The target is a DUF3598 domain-containing protein from an unclassified Sphingomonas. Its site is a surface of β-strands and adjoining loops, where aromatic side chains and a methionine lie among arginines and acidic residues.

Here is the target sequence: MPNMLRHAGEWEGTYTHLARDGSLIDRHRTWTLCEFPASGEFAYIQSNRMTWDDGRVVERSFGGVFRDGMLHWDTDRFIGYGWETHCGSVMLRLDRKDSPGDHFVEIIHLSDDGTTRARTWQWFEQGVPTRRTLCDEVRVG

And here is the starting binder, a nanobody: QLQLVESGGGLVQAGGSMRLSCAASRNIGILEMGWHRQAPGKQRELVAKILGGSTRYADSVKGRFTISRDNTKNTVYLQMNSLKVEDTAVYYCAAIGAFGFERYWGQGTQVTVSS

The two are predicted to dock like this:
């Protein structure tokens, strides 16, 4: 996954969550750190800090392992894998452990100069597409 | 932290109706809101959940119960119609983040259905 390594660093952006009909569910800020340790248990570590205008903050970190040309996650909350498309986009599918039978698919586009990311999420409930999430990020570190 | 406070429980005769409310202390935006119940001697089970206009119900309550939310009041409702004795339980409000990072429960409200 050579293009995934270009995502290393700090990102700031906005999550926009849309209902199936396109109406706004929620909008909030995010800070994301992508790390690729040279050794240890995880090949990829992601840290997130999500913030809302009312002062709510959610912080989490999680790691993935590289196996068979793909990135794999198996956490207490979700299980799945990520890969690169022919055009260098990153795709991932994560199944929710907190809501069995539910999953999401994300596509991540990195700009040619590596300064912006566009992340797009389709959520599924029991195989039925529901809400969408957009996340637009700018590199800050 | 997010706090969830249930209200509206009590005693009702079979065939009757009751509405439960769950007030959240903060914006419930992307949180998946739901109701679970636990009858004496049984495991806690999902009753209904709602996010972004999408709803899901346990088979045992479909057609009788309706979940709704009012984002301006940060409140979720469970309208329970055609109540049965087997609906007797403690009802808990729940909030779960889309990635499971946030999990919150209310203290519960007793619903008792008498014949």
């Amino acid at each position: 996954m050579p293009n995934m390594l270009r995502h290393a660093g700090e990102w700031e952006g906005t999550y926009t969550h849309l209902a199936r009909d396109g109406s706004l569910i929620d909008r909030h800020r995010t800070w994301t750190l992508c790390e690729f340790p040279a050794s240890g248990e995880f090949a990829y570590i992601q840290s997130n800090r999500m913030t809302w205008d009312d002062g709510r903050v959610v912080e989490r970190s999680f790691g993935g392992v590289f196996r068979d040309g793909m990135l794999h996650w198996d956490t207490d909350r979700f299980i799945g894998y990520g890969w690169e498309t022919h055009c260098g986009s990153v795709m991932l599918r994560l199944d929710r452990k907190d809501s069995p039978g539910d999953h999401f698919v994300e596509i991540i586009h990195l700009s040619d100069d590596g300064t912006t990311r566009a992340r797009t999420w389709q959520w599924f409930e029991q195989g039925v597409p529901t809400r969408r999430t957009l996340c637009d990020e700018v590199r800050v570190g | 932290q997010l706090q969830l406070v249930e209200s509206g429980g009590g005693l009702v005769q079979a065939g009757g109706s009751m509405r439960l409310s769950c007030a959240a202390s903060r914006n419930i935006g992307i949180l998946e809101m739901g109701w679970h119940r636990q009858a004496p001697g049984k495991q806690r089970e999902l009753v209904a959940k709602i996010l972004g206009g999408s709803t899901r119900y346990a088979d045992s309550v479909k057609g009788r119960f309706t979940i709704s939310r009012d984002n301006t009041k940060n409140t979720v409702y469970l309208q329970m119609n055609s109540l049965k004795v087997e609906d007797t339980a403690v009802y808990y409000c729940a909030a779960i983040g889309a990635f499971g990072f946030e999990r919150y429960w209310g203290q519960g409200t007793q619903v008792t259905v008498s014949s």

Numbering runs sequentially along each chain, without an antibody scheme. All structures and changes in binding here are computed, and none is measured. Each step mutates the binder that is best so far, which we call the baseline.

## Step 1: Arg103→Ile

We begin in CDR3, where Arg103→Ile is predicted to destabilize the complex greatly. The arginine rests against target Arg77 despite their shared positive charge. Isoleucine would remove that repulsion, yet this variant cannot be placed reliably on the target, so contacts offer no explanation.

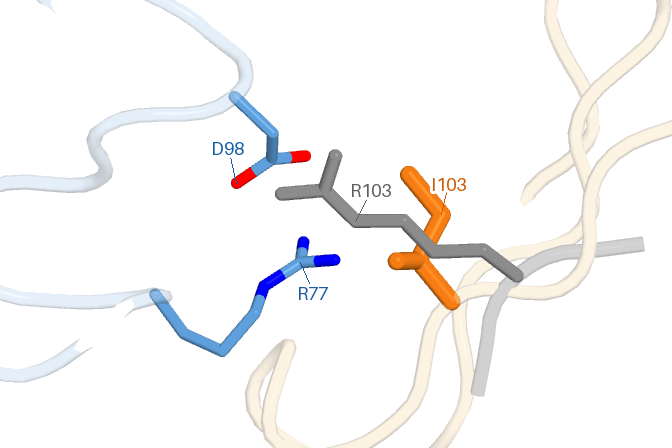
Arg103→Ile beside target Arg77 and Asp98, with the old side chain gray, the new one orange and target residues blue. Each close-up shows one of several predicted models, with close polar atoms joined by dashes; only those that persist from model to model count as bonds in the text.

## Step 2: Ile96→Thr

Ile96→Thr, also in CDR3, leaves predicted stability about unchanged. Isoleucine grazes target Arg96 and Asp98, and the smaller, polar threonine grazes only Asp98. Such marginal contact probably puts little at stake, and we keep the baseline.

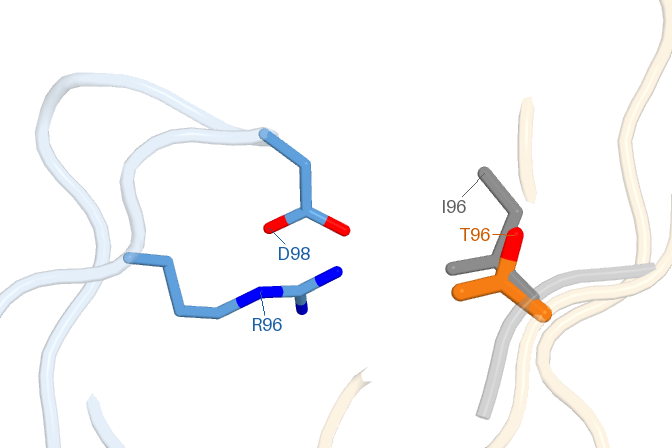
Ile96→Thr near target Arg96 and Asp98.

## Step 3: Leu51→Phe/Arg103→Glu

Together, Leu51→Phe/Arg103→Glu are predicted to destabilize the complex severely. In the baseline, CDR2's Leu51 lies against target Arg131, and binder Arg103 against target Arg77. Glutamate looks like a natural partner for arginine, but no dependable arrangement emerges, and we cannot assign the loss to either mutation.

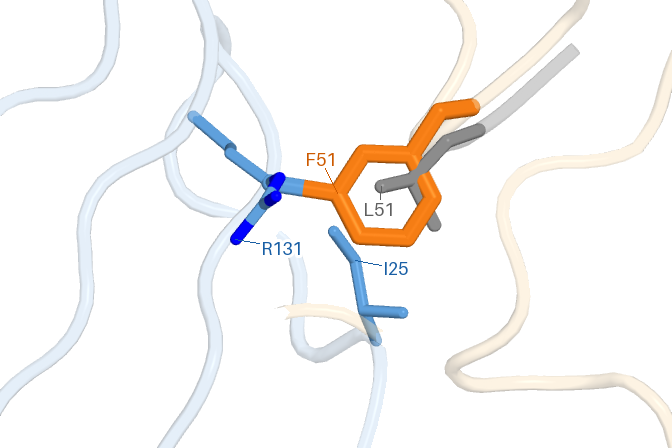
Leu51→Phe with target Ile25 and Arg131.

## Step 4: Leu51→Glu/Ile96→Thr

A large destabilization is predicted for Leu51→Glu/Ile96→Thr, and the binder's placement is uncertain. Since the threonine was neutral alone, suspicion falls on binder position 51. Leucine's nonpolar contact with target Arg131 may be something an opposite charge cannot replace.

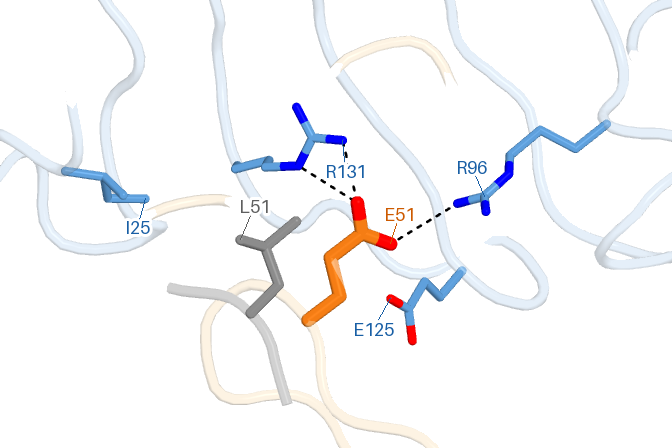
Leu51→Glu among target Ile25, Arg96, Glu125 and Arg131.

## Step 5: Arg26→Phe

In CDR1, Arg26→Phe sharply destabilizes the modelled complex. The arginine donates a hydrogen bond to the backbone of target Asp54 and leans on target Arg56. Phenylalanine's side chain cannot make that bond, a plausible cause, though we have no trustworthy structure to check.

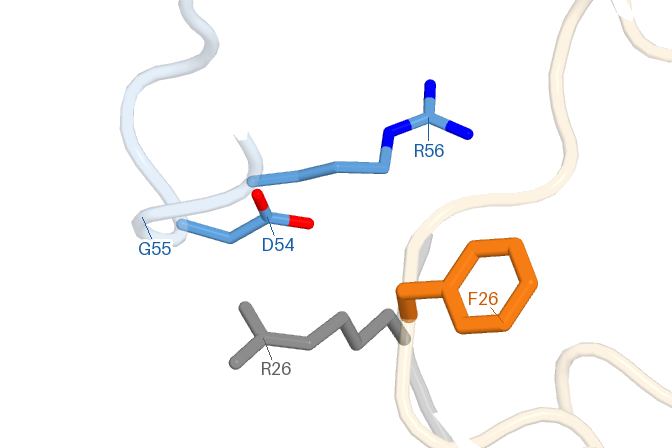
Arg26→Phe beside target Asp54, Gly55 and Arg56.

## Step 6: Glu102→Trp

Back in CDR3, Glu102→Trp is predicted to be strongly destabilizing. Glutamate sits against target Val58. A bulky indole may not fit there, but the variant's position is too uncertain to tell. The starting design remains our baseline.

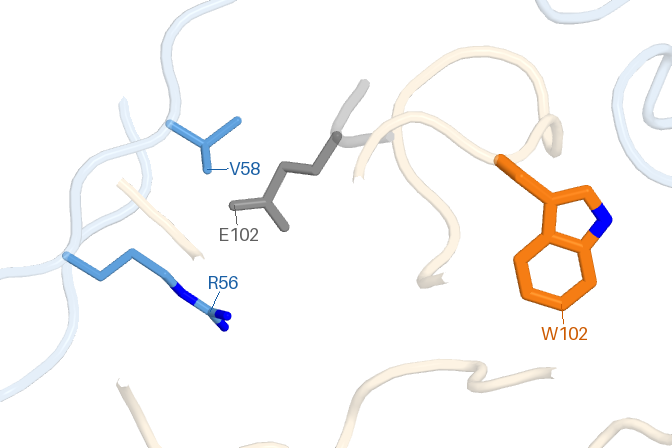
Glu102→Trp, laid onto the earlier design's pose, near target Arg56 and Val58.

## Step 7: Leu31→Tyr

Leu31→Tyr, in CDR1, is predicted to stabilize the complex and enters the baseline. Both side chains only brush target Arg56, so the local contact explains little. Elsewhere, binder Lys49 gains a salt bridge to target Glu125 and binder Leu51 meets target Ile25, while binder Ile30 and Ala98 lose contacts. The benefit may come from this wider resettling.

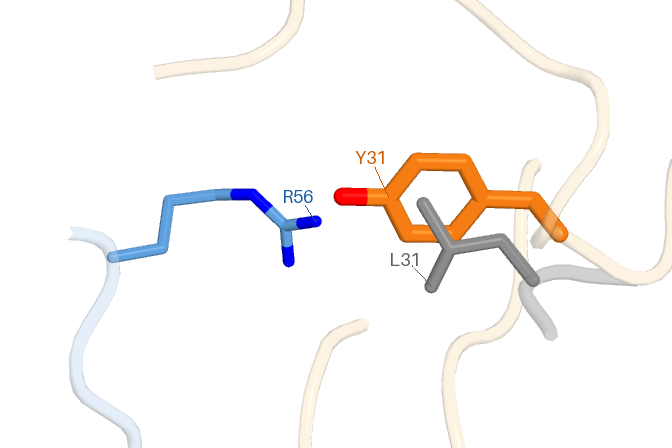
Leu31→Tyr next to target Arg56.

## Step 8: Ser54→Asp

With Ser54→Asp in CDR2, predicted stability holds about level. Serine hardly reaches target Thr130, whereas aspartate rests against it and forms a salt bridge with target Arg20. The cost of stripping water from the charges may cancel their attraction. Serine stays.

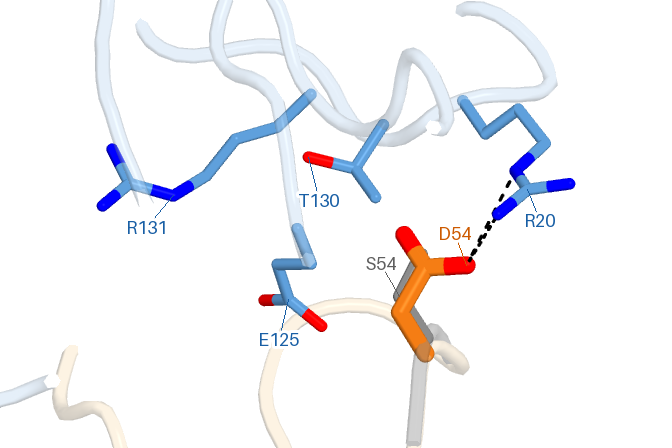
Ser54→Asp with target Arg20, Glu125, Thr130 and Arg131.

## Step 9: Phe99→Ser

Phe99→Ser, in CDR3, stabilizes the predicted complex, and we carry it forward. Phenylalanine contacts target Tyr15, Met50, Phe104, Trp121 and Trp123, a patch that serine merely skims. However, neighboring binder Ala98 now settles against target His17 and makes a backbone hydrogen bond to target Arg131. A small residue may let the loop seat better, outweighing the lost aromatic packing.

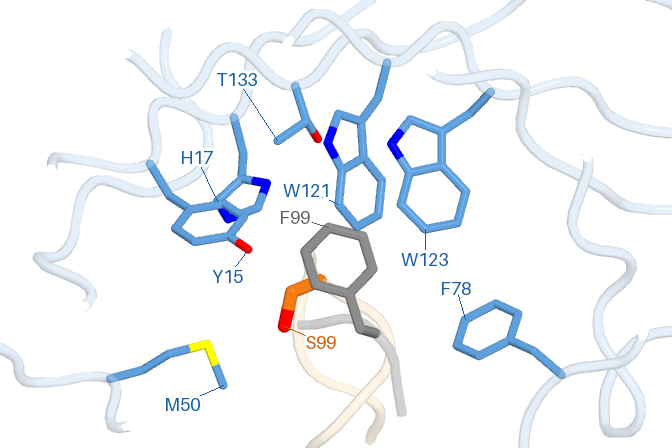
Phe99→Ser amid target Tyr15, His17, Met50, Phe78, Trp121 and Trp123.

## Step 10: Gly97→Leu/Ser99→Phe

The CDR3 pair Gly97→Leu/Ser99→Phe is predicted to destabilize the complex. Leucine reaches target Trp52 where glycine had no steady partner, and phenylalanine returns to the aromatic patch. But binder Ala98 loses both its new contacts, and binder Phe101 leaves target Met50. This fits the idea that bulk here unseats the loop, although leucine's own effect is not isolated.

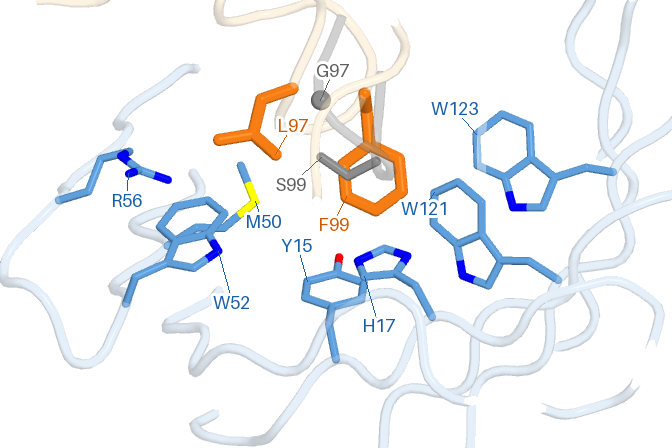
Gly97→Leu/Ser99→Phe with target Tyr15, His17, Met50, Trp52, Trp121 and Trp123.

## Step 11: Ile96→Thr/Arg103→Ile

Ile96→Thr/Arg103→Ile is predicted to stabilize the complex, and both join the baseline. Isoleucine keeps the contact with target Arg77 without the like-charge repulsion, while threonine touches the target only lightly. Binder Arg26 also gains a salt bridge to target Asp54, and binder Phe101 reaches target Asn48.

Recall that on the starting design, this threonine was neutral and this isoleucine very unfavorable. The difference may lie in their pairing, or in the Tyr31 and Ser99 that the binder now carries. Charge relief alone cannot explain both results.

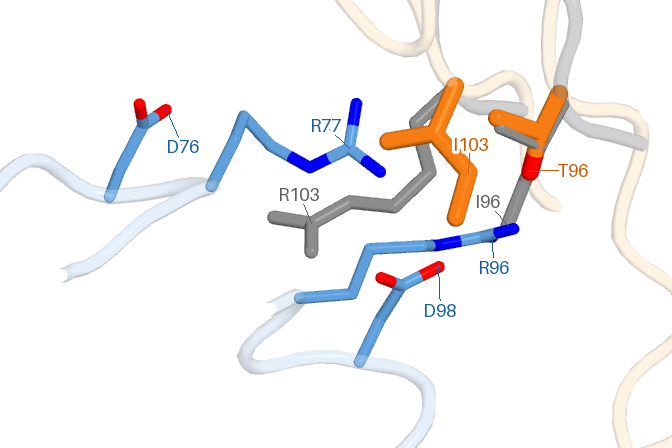
Ile96→Thr/Arg103→Ile near target Asp76, Arg77, Arg96 and Asp98.

## Step 12: Gly100→His/Phe101→Met

The modelled complex is destabilized by Gly100→His/Phe101→Met in CDR3. Histidine keeps glycine's backbone hydrogen bond to target Arg77 and adds contacts with target Phe78, Arg96 and Trp123. Methionine lacks phenylalanine's contact with target Phe62 and its backbone bond to target Arg60, and the salt bridge to target Asp54 disappears too. Either the lost ring or the lost flexibility of glycine could be responsible.

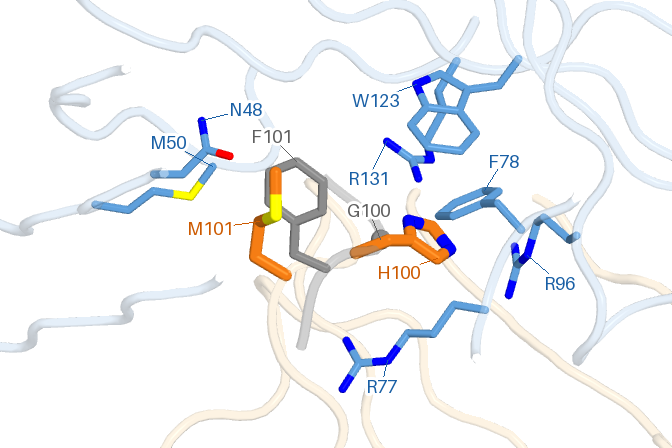
Gly100→His/Phe101→Met among target Asn48, Met50, Arg77, Phe78, Arg96 and Trp123.

## Step 13: Arg56→Lys

Arg56→Lys, in the binder's CDR2, makes no appreciable difference to predicted stability. Lysine preserves the salt bridge to target Asp102 and the hydrogen bonds to target Ser99 and the Pro100 backbone, giving up only target Gln126. A long, positive side chain seems sufficient. The baseline keeps arginine.

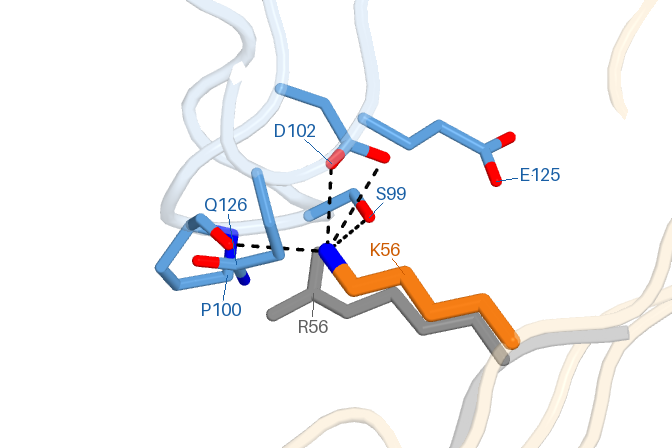
Arg56→Lys with target Ser99, Pro100, Asp102, Glu125 and Gln126.

## Step 14: Glu32→Asp

Glu32→Asp, in CDR1, is expected to destabilize the complex. Both acids pair with target Arg96, and aspartate even avoids the nearby negative charges of target Asp98 and Glu125. Yet binder Lys49 loses its hydrogen bond to target Ser99, and binder Arg56 its packing against target Asp102. Perhaps the shorter acid holds its salt bridge only by shifting those CDR2 residues.

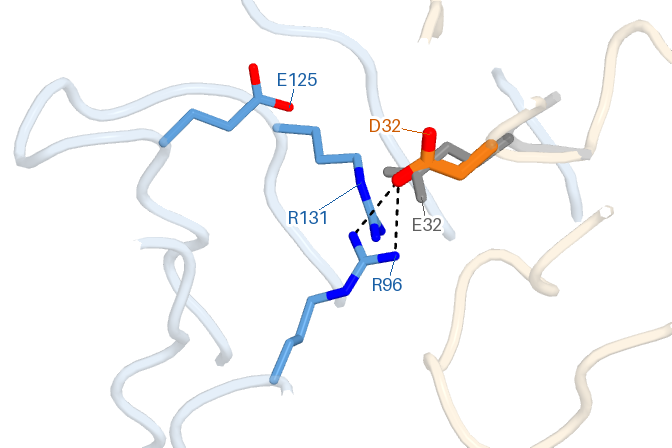
Glu32→Asp near target Arg96, Glu125 and Arg131.

## Step 15: Tyr31→Phe

Predicted stability stays much the same with Tyr31→Phe. Tyrosine, which by now hydrogen-bonds to target Arg56, gives way to a ring that simply lies against it, while binder Glu102 gains a salt bridge to that arginine. The hydroxyl appears dispensable, though tyrosine remains in the baseline.

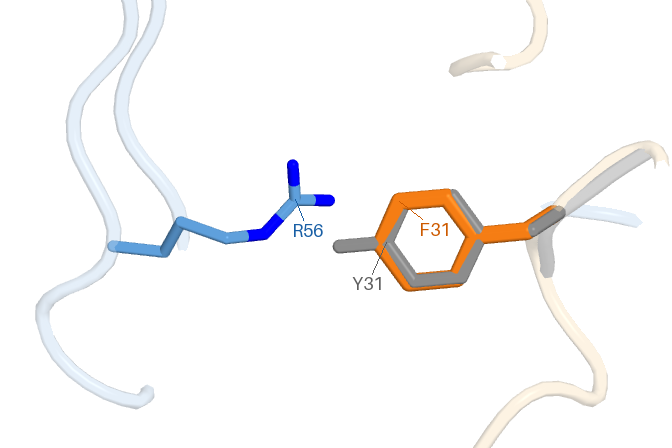
Tyr31→Phe beside target Arg56.

## Step 16: Tyr31→Glu/Ala98→Tyr

Tyr31→Glu/Ala98→Tyr is predicted to destabilize the complex by a wide margin. Glutamate turns the hydrogen bond with target Arg56 into a salt bridge. The new tyrosine spreads over target His17, Ile25 and Asp26 but lacks alanine's backbone bond to target Arg131. Binder Leu51 loses target Ile25 and Arg131, and binder Arg26 loses its salt bridge. Crowding at position 98 is plausible, but losing the ring at 31 may also matter.

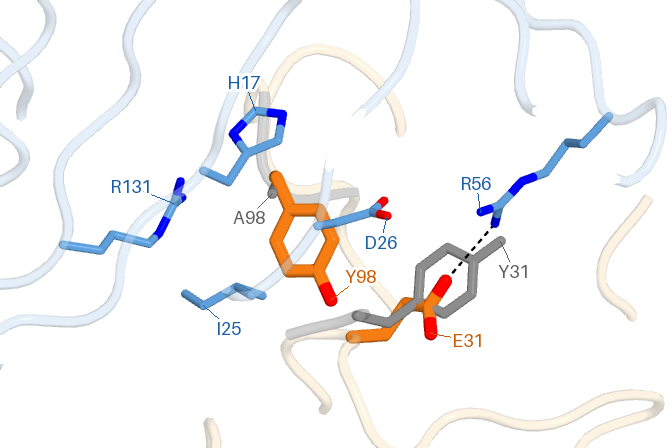
Tyr31→Glu/Ala98→Tyr with target His17, Ile25, Asp26, Arg56 and Arg131.

## What this target wants

The best design is that of step 11, carrying Leu31→Tyr/Ile96→Thr/Phe99→Ser/Arg103→Ile. Its interface is confidently modelled, and its complex is predicted to be far more stable than the starting one.

Here is its sequence: QLQLVESGGGLVQAGGSMRLSCAASRNIGIYEMGWHRQAPGKQRELVAKILGGSTRYADSVKGRFTISRDNTKNTVYLQMNSLKVEDTAVYYCAATGASGFEIYWGQGTQVTVSS

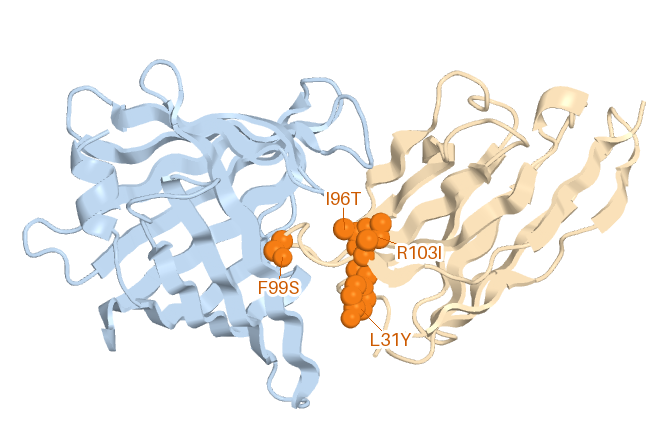
The whole final complex, with the target pale blue, the binder pale orange and side chains that differ from the start as orange spheres.

In CDR1, the predictions favor Arg26 facing target Asp54, an aromatic ring at 31 beside target Arg56, and the full reach of Glu32 toward target Arg96. In CDR2, they favor nonpolar Leu51 against target Ile25 and Arg131, with Lys49 and either arginine or lysine at 56 meeting target Asp102.

In CDR3, they favor small residues from 97 through 100, where the backbone bonds to target Arg131 and Arg77. Binder Phe101 then covers target Met50 and Phe62, and binder Glu102 lies on target Val58. Isoleucine at 103 suits target Arg77, but was favored only alongside the other retained mutations.

The predictions argue against added bulk in that CDR3 stretch or at 102, phenylalanine at 26, a shorter acid at 32, and probably an acid at 51. Above all, they favor side chains that leave neighboring contacts intact, since extra contacts at one position often come with losses elsewhere.